Target, the type I-B CRISPR-associated protein Cas5 from Caldicellulosiruptor: MKVAVFDIKADFGFFGKFYSTSSPITYPFPPFPTIQGMVGAILGLDKKEYLDVLEYGKFRAGIRILTPVKKIRMGINHIDTKEGRWRPIKTKNRQPRTQMRFELLKDPCFRIYATHTSTNVFQKLVEFLQEHKSFFTLSMGLSEFLADFEFVGVFEAFEKDMPDDYVSLCTPIPLSYLDSKADTPLRIEAGKSYFKERMPLYMLRTREVIKYEDVIFEPTGKELLARPSSYVEVQNGENILLF

Starting binder, a nanobody numbered sequentially along the chain: QVQLVESGGGLVQAGDSLRLSCAASGRAGEFDLDGWFRQALGKEREFVAVINLGGSFIYYTDSVKGRFTISRDNAKNTVYLQMNSLKPEDTAVYYCARINGLYGGGPDSPEFADYWGQGTQVTVSS

Structure prediction before any mutation:
Amino acid sequence: MKVAVFDIKADFGFFGKFYSTSSPITYPFPPFPTIQGMVGAILGLDKKEYLDVLEYGKFRAGIRILTPVKKIRMGINHIDTKEGRWRPIKTKNRQPRTQMRFELLKDPCFRIYATHTSTNVFQKLVEFLQEHKSFFTLSMGLSEFLADFEFVGVFEAFEKDMPDDYVSLCTPIPLSYLDSKADTPLRIEAGKSYFKERMPLYMLRTREVIKYEDVIFEPTGKELLARPSSYVEVQNGENILLF
Amino acid sequence: QVQLVESGGGLVQAGDSLRLSCAASGRAGEFDLDGWFRQALGKEREFVAVINLGGSFIYYTDSVKGRFTISRDNAKNTVYLQMNSLKPEDTAVYYCARINGLYGGGPDSPEFADYWGQGTQVTVSS
């Protein structure tokens, strides 16, 4: 199969956990439905149809954390969009009522691996990425968090069965890839941190999320040694997992 | 499909208050946000305020902070916009919107709303 690879970055990001009853908090990297939305924005897909064109299973994607996940807490006020940068306003000069404090990602950068069973949809995506074109403005959660992307390339990729030895995975690991009967399917290594996040995976056209996935990740972007039930070997030298 | 119906608009004087209501035909999902946008004559539709299901995420445009309050009553599937200290600049058609927070765009951008109401006119005379 072929995989289109591009990097997306911004000064700030916010993938909101909008179900939270506490202060606004963020996912550490984009959920799969968010990746569908980002690709839909690049392609100019209508919000009524993008989940059909980028249907779960026909459209598959993986993500690599390229910069360490850094979370900061900040009051969101006016952002100077003229420079495309966040410019916080001092709270002392505001009215006594408190502003909403958000958990934000600082300097987020992610690599996206995208595939599609439709050659036409795949080629259109590659053309837009190569020409650095997007139909809709790309952002990292709030409209003030303008995102840019950089096309890396199109690569041949090969689906592999469960390996005999550990492989080094560039992507976070959905826990379903580790339910094999292999002893020690994830190798814990010194100098790495192992975090688990429950991520939404499959959203219906009605916007109901019907499937979640527990995902293990290393927040500084280091690779993980594992024996997954399957993986994808990309000819750029990366081993990845697709959702 | 979700239907959104605004009410509570009208003609008022500067300094007055109004309360807008948005009744939804369906409950917001855990990733949905409901909010208000407005469109003055001859201008683009602009963000006013947004709230999540739990009320823990609330975000306002700068020009209304301290004057407008967004709230919701989940038992009635209704979102409110309390508008105090109204100014002639607040004159617009006010639209209720439902936005999905997983889409990846900003909930403060009209391009990312899934559903819109028909709008209610607010006119503030000087």

Every structure and every verdict on binding below was computed, not measured at the bench.

## Trial 1: S56N

The first parent was the starting design, and the mutation was S56N, in CDR2. The serine's side chain hydrogen-bonded to the backbone of the target's S20 and S22, and the residue sat against T21 and S22.

When S56N was modeled, the complex with the target was predicted to be destabilized, so the parent stayed as it was. The contacts do not show why. N56 kept every contact the serine had made, and elsewhere the binder even gained a backbone hydrogen bond between its G104 and the target's G141.

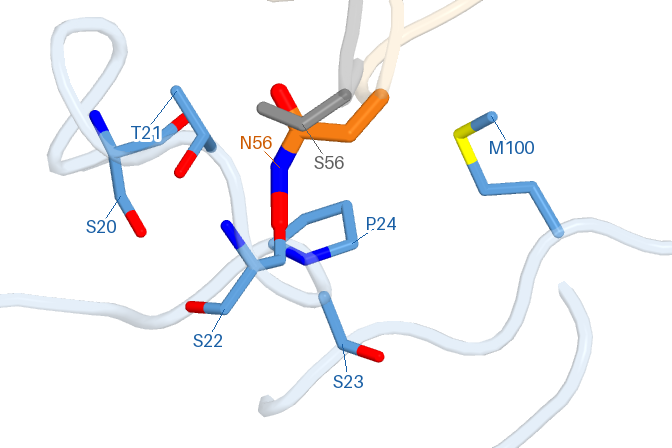
S56N, with the old side chain in gray, the new one in orange, and the target's S20, T21, S22, S23, P24 and M100 in blue. Throughout, dashed lines are the polar contacts of just the one model drawn; the description keeps to bonds found in a majority of the models.

## Trial 2: D108L

This mutation fell in CDR3. The parent's D108 used its side chain to hydrogen-bond to S143 of the target, both to that residue's backbone and to its side chain. It also lay near the target's E144, which carries the same negative charge.

D108L — predicted call: far worse. The parent was kept. The model gave no trustworthy placement for the variant, so its contacts cannot be read. A likely reason is that leucine, being nonpolar, cannot replace the aspartate's side-chain hydrogen bonds.

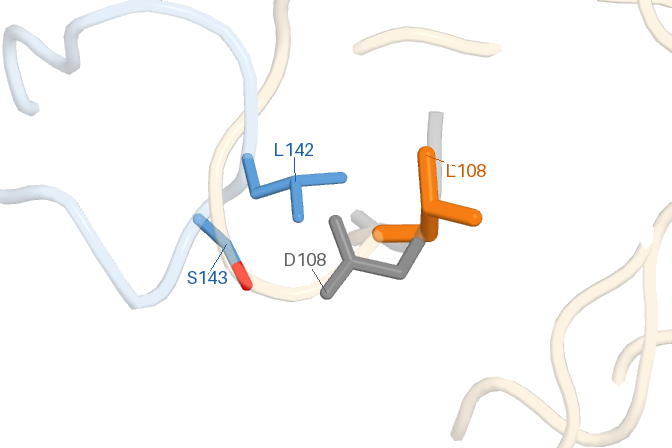
D108L, with the variant laid onto the earlier design's pose, beside the target's L142 and S143.

## Trial 3: G105P

G105 lies in CDR3, where it made only slight contact with the target's S139 and G141. The mutation replaced this glycine with proline.

The G105P variant's affinity for the target was estimated to be far lower than that of the parent, which was retained. Again the predicted pose was too uncertain to interpret. Glycine is the most flexible residue and proline the most rigid, so the loop may have lost a shape it needed.

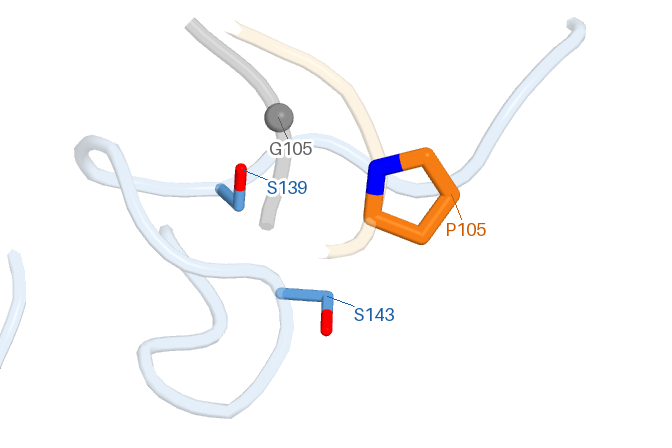
G105P, shown with the target's S139 and S143.

## Trial 4: N100F and L102F

Two CDR3 mutations were made together. In the parent, N100 rested against the target's M203 and R207. L102 sat among P31, P33, P200 and M203 of the target, and its backbone hydrogen-bonded to T34.

Against the target, the N100F, L102F variant was predicted to perform far worse than the parent, and neither mutation was carried forward. No reliable pose emerged. Phenylalanine is bulkier than either original residue, so crowding is plausible, but the trial cannot say which change did the harm.

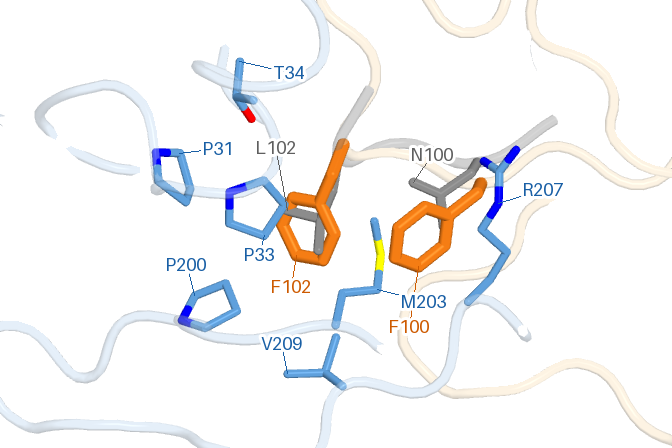
N100F and L102F, shown with the target's P31, P33, T34, P200, M203, R207 and V209.

## Trial 5: P107K

P107, in CDR3, lay against L142 of the target. The mutation put a lysine there.

When P107K was modeled, the complex with the target was predicted to be strongly destabilized, and the parent did not change. The model could not place the variant with confidence. Lysine brings a long, positively charged side chain to a spot where the neighbor is a nonpolar leucine, which probably suits it poorly.

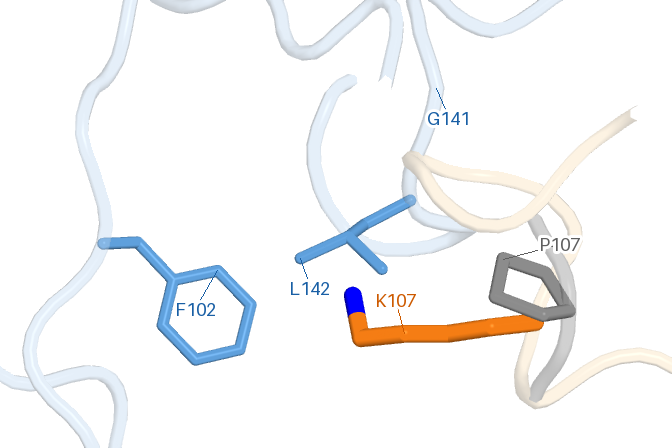
P107K, with the variant laid onto the earlier design's pose, beside the target's F102, G141 and L142.

## Trial 6: Y59D and G101R

One mutation was in CDR2 and the other in CDR3. The parent's Y59 packed on the target's I76 and hydrogen-bonded to E144. G101 only grazed F18.

Y59D, G101R — predicted call: far worse. The parent stood. With no dependable pose, the new contacts are unknown. Y59D removed an aromatic ring and placed a negative charge where the target already has one, at E144, which may have contributed. The share owed to G101R was not isolated.

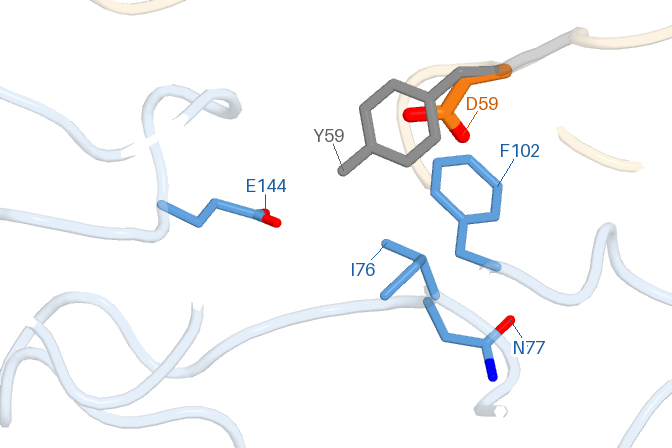
Y59D, with the variant laid onto the earlier design's pose, beside the target's I76, N77, F102 and E144.

## Trial 7: E111H

E111 is near the end of CDR3. In the parent it had only a faint contact with the target's K47. The mutation made it histidine.

The E111H variant's affinity for the target was estimated to be higher than that of the parent, so E111H was carried forward into a new parent. H111 now packed on the target's F136. The likely gain is an aromatic ring set against another aromatic ring, in place of a charged side chain that was doing little.

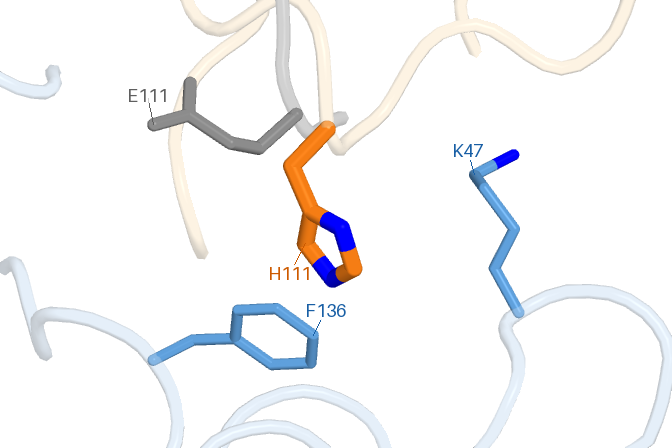
E111H, shown with the target's K47 and F136.

## Trial 8: S56R

Working from the parent with H111, this trial returned to CDR2. S56 still hydrogen-bonded to the backbone of the target's S20 and S22 and touched T21 and S22. The mutation was S56R.

Against the target, the S56R variant was predicted to perform worse than the parent, which was kept. R56 still lay against T21 and S22, but both hydrogen bonds were gone. Arginine is much larger than serine, and that size may be what cost the small residue's polar contacts.

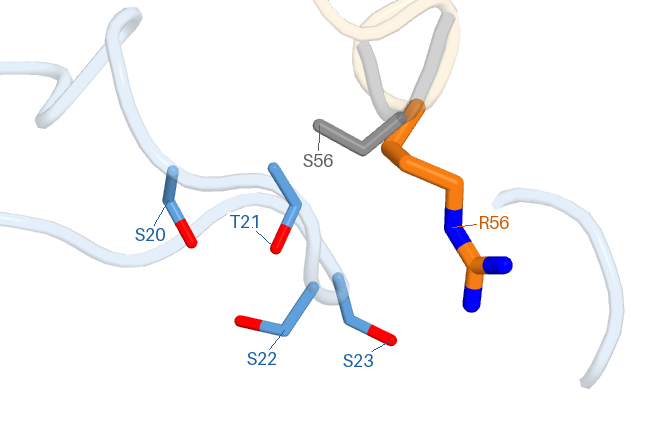
S56R, shown with the target's S20, T21, S22 and S23.

## Trial 9: Y103G

Y103, in CDR3, placed its ring against the target's G37 and Y50. The mutation cut the side chain away entirely, leaving glycine.

When Y103G was modeled, the complex with the target was predicted to be stabilized. The mutation joined E111H in the new parent. G103 made only slight contact with G37, K47 and Y50, so the variant improved while losing packing here. The contacts do not explain that. One possibility is that the bulky ring had been hindering a better fit of the loop.

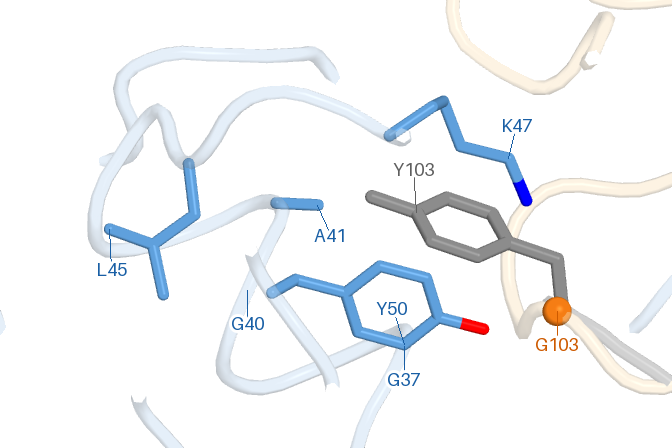
Y103G, shown with the target's G37, G40, A41, L45, K47 and Y50.

## Trial 10: S56D and D108T

This pair joined CDR2 to CDR3. In the parent, the S56 side chain hydrogen-bonded to the backbone of the target's S20 and S22. D108 hydrogen-bonded to the backbone and side chain of S143, and packed on L142 and S143.

S56D, D108T — predicted call: far worse. The parent was unchanged. D56 kept its hydrogen bond to the backbone of S22 but lost the one to S20. T108 hydrogen-bonded to S143 and E144 but no longer to the backbone of S143, and its packing on L142 disappeared. Elsewhere, Y59 lost its contact with L142 and P107 its contact with F18, while G104 and G106 gained backbone hydrogen bonds to the target. The lost contacts may outweigh the gains, though the two mutations cannot be separated.

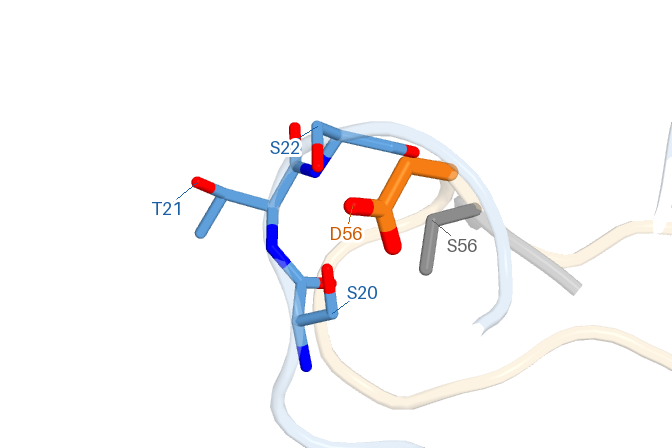
S56D, shown with the target's S20, T21 and S22.

## Trial 11: H111D

The histidine gained in trial 7 was now mutated to aspartate. In the parent, H111 packed on the target's F136.

The H111D variant's affinity for the target was estimated to be far lower than that of the parent, so H111 stayed. The binder adopted a different pose, in which the backbone of D111 hydrogen-bonded to S143 and the contact with F136 was lost. Aspartate is charged and has no ring to offer F136, a likely part of the cause.

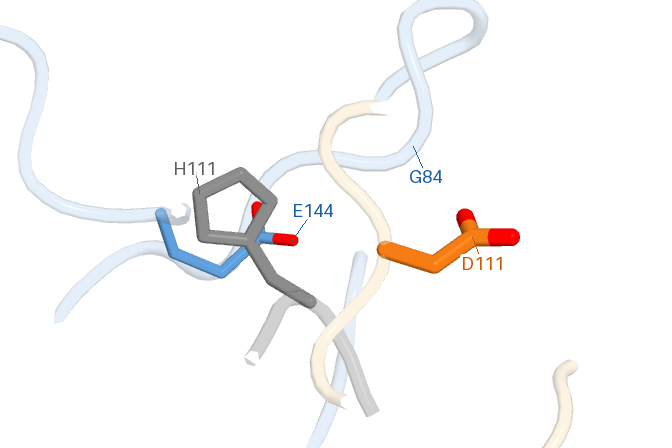
H111D, with the old binder laid onto the new pose, beside the target's G84 and E144.

## Trial 12: L33E and G104A

L33, in CDR1, packed on the target's F18. G104, in CDR3, made light contact with T34, G37, M38 and S139. Both were mutated at once.

Against the target, the L33E, G104A variant was predicted to perform far worse than the parent, which was retained. The pose changed. E33 hydrogen-bonded to S143 but came close to E144, and A104 packed on G37. Putting a negative charge near E144, and giving up a nonpolar contact with F18, probably counted against L33E. What G104A contributed remains open.

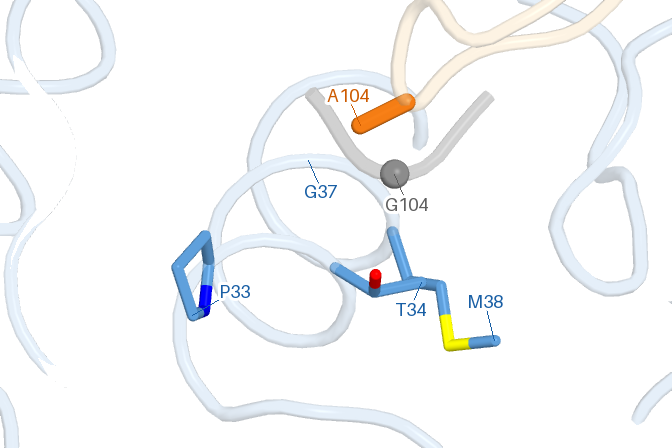
G104A, shown with the target's P33, T34, G37 and M38.

## Trial 13: G101P and L102F

These were neighboring CDR3 mutations. G101 barely met the target's F18. L102 packed on P33, P200 and M203, with its backbone hydrogen-bonded to T34.

When G101P and L102F were modeled together, the complex with the target was predicted to be strongly destabilized, and the parent held. No pose could be trusted. Proline's rigidity and phenylalanine's bulk are both plausible culprits in so tightly engaged a stretch of loop. L102F had now failed in two different pairs, but never alone.

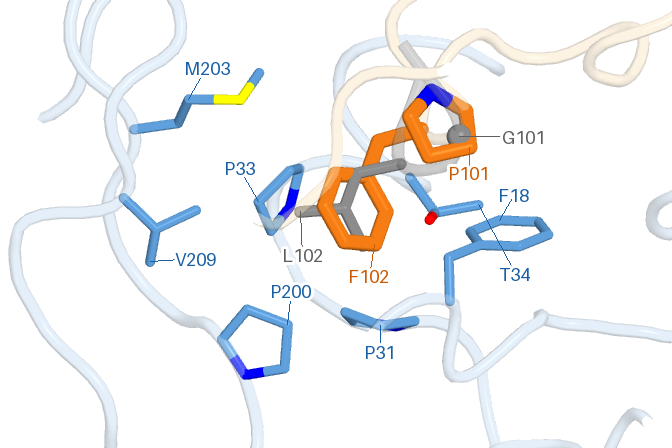
G101P and L102F, shown with the target's F18, P31, P33, T34, P200, M203 and V209.

## Trial 14: F57L and I58L

Both mutations were in CDR2. F57 packed among the target's F14, F18, P24 and F102. I58 had only marginal contact with M100 and F102.

F57L, I58L — predicted call: worse. The parent did not change. L57 touched the same four target residues as before, and L58 packed on M100, but the pose shifted. Leucine lacks the aromatic ring that F57 offered to a largely aromatic pocket, which may explain some of the loss.

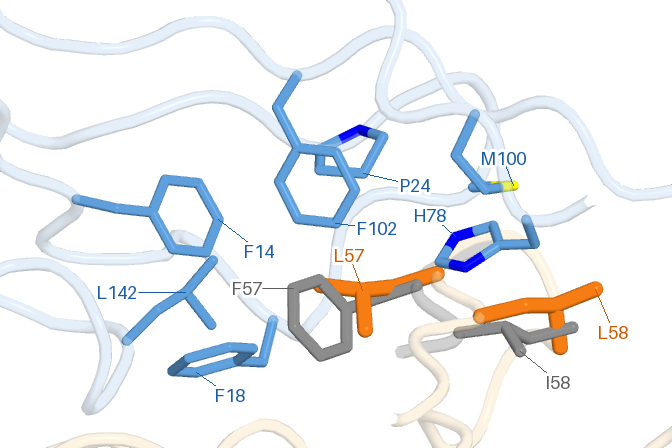
F57L and I58L, shown with the target's F14, F18, P24, H78, M100, F102 and L142.

## Trial 15: F57S and G104A

F57 again packed on the target's F14, F18, P24 and F102, and G104 lightly touched T34, G37, M38 and S139. The mutations were F57S and G104A.

The F57S, G104A variant's affinity for the target was estimated to be far lower than that of the parent, which was kept. The modeled placement was unreliable. Serine is small and polar, so it would be expected to fill a nonpolar pocket badly. G104A may also have done harm, since the trial did not test it alone.

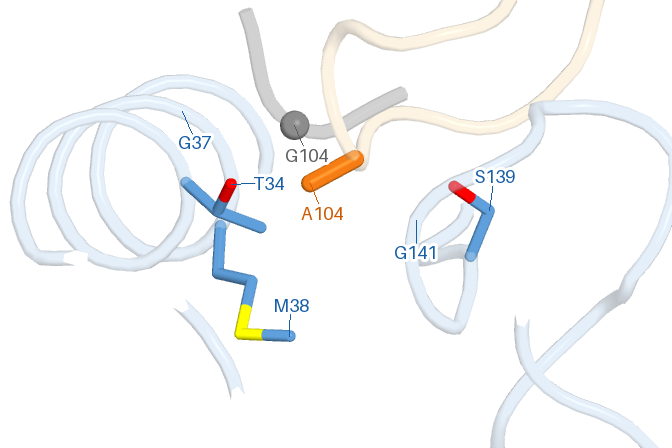
G104A, shown with the target's T34, G37, M38, S139 and G141.

## Trial 16: F57Y and H111F

Each mutation exchanged one aromatic residue for another. F57 occupied its pocket of F14, F18, P24 and F102, and H111 packed on the target's F136.

Against the target, the F57Y, H111F variant was predicted to perform far worse than the parent, so both original residues remained. Y57 and F111 kept the contacts of the residues they replaced, yet the pose shifted and Y59 lost its packing on L142. Tyrosine's added hydroxyl may be unwelcome among nonpolar neighbors, but the contacts do not settle which mutation mattered.

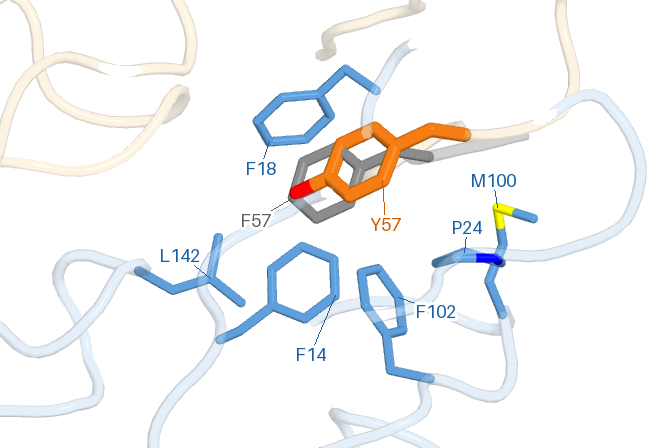
F57Y, shown with the target's F14, F18, P24, M100, F102 and L142.

## Trial 17: P107I and A113V

Both mutations were in CDR3. P107 packed on the target's F18 and L142, while A113 had slight contact with K47.

When P107I and A113V were modeled together, the complex with the target was predicted to be stabilized, and both were carried forward. I107 still packed on F18 and L142, and its backbone now hydrogen-bonded to the backbone of G141. The backbone of G106 also gained a hydrogen bond to S139. V113 touched K47 as lightly as the alanine had. The new contacts point toward P107I, whose nonpolar side chain suits F18 and L142, but A113V was not tested separately.

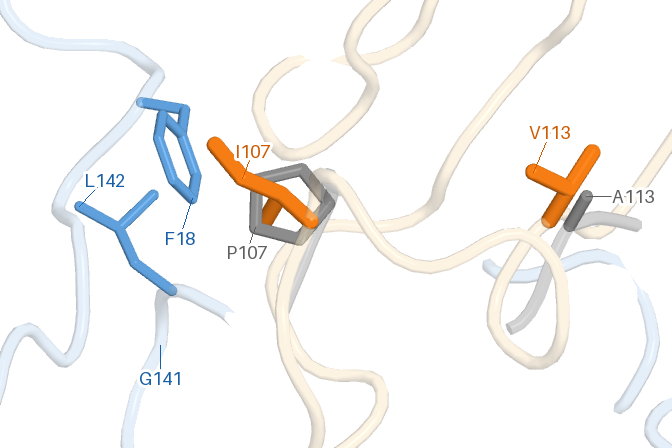
P107I and A113V, shown with the target's F18, G141 and L142.

## The final design

The best design carried E111H, Y103G, P107I and A113V, and was predicted to bind far better than the start.

Final binder: QVQLVESGGGLVQAGDSLRLSCAASGRAGEFDLDGWFRQALGKEREFVAVINLGGSFIYYTDSVKGRFTISRDNAKNTVYLQMNSLKPEDTAVYYCARINGLGGGGIDSPHFVDYWGQGTQVTVSS

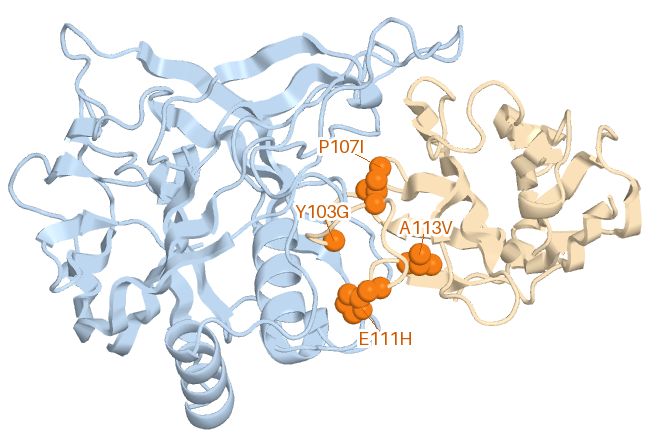
The whole final complex, with the target in pale blue, the binder in pale orange, and the side chains that differ from the start as orange spheres.

## What this target wants from a binder

The predictions favor a nonpolar core with polar contacts around it. At position 57, keep phenylalanine for the target's F14, F18, P24 and F102: leucine, serine and tyrosine all came out worse, though always alongside a second mutation. At 107, a nonpolar residue suits F18 and L142, and lysine was strongly disfavored. L102 is best left alone, since both pairs containing L102F did far worse.

Polar positions need the right side chain. D108 suits S143, and leucine there was far worse. At 56, small serine was preferred to asparagine and arginine. At 111, histidine beat both glutamate and aspartate. Phenylalanine was tested there only beside F57Y, so its own effect is unknown.

In the CDR3 loop, avoid proline at 105, and be wary of changing G101 or G104, which were tested only in pairs. Bulk is not always an asset, as Y103G showed. Avoid adding negative charge near the target's E144, a caution that fits Y59D and L33E, although neither was tested alone.

E30, F31 and D114 were never mutated. Their modeled contacts, including a salt bridge from D114 to the target's R207, are a reason to keep them, not proof that they matter.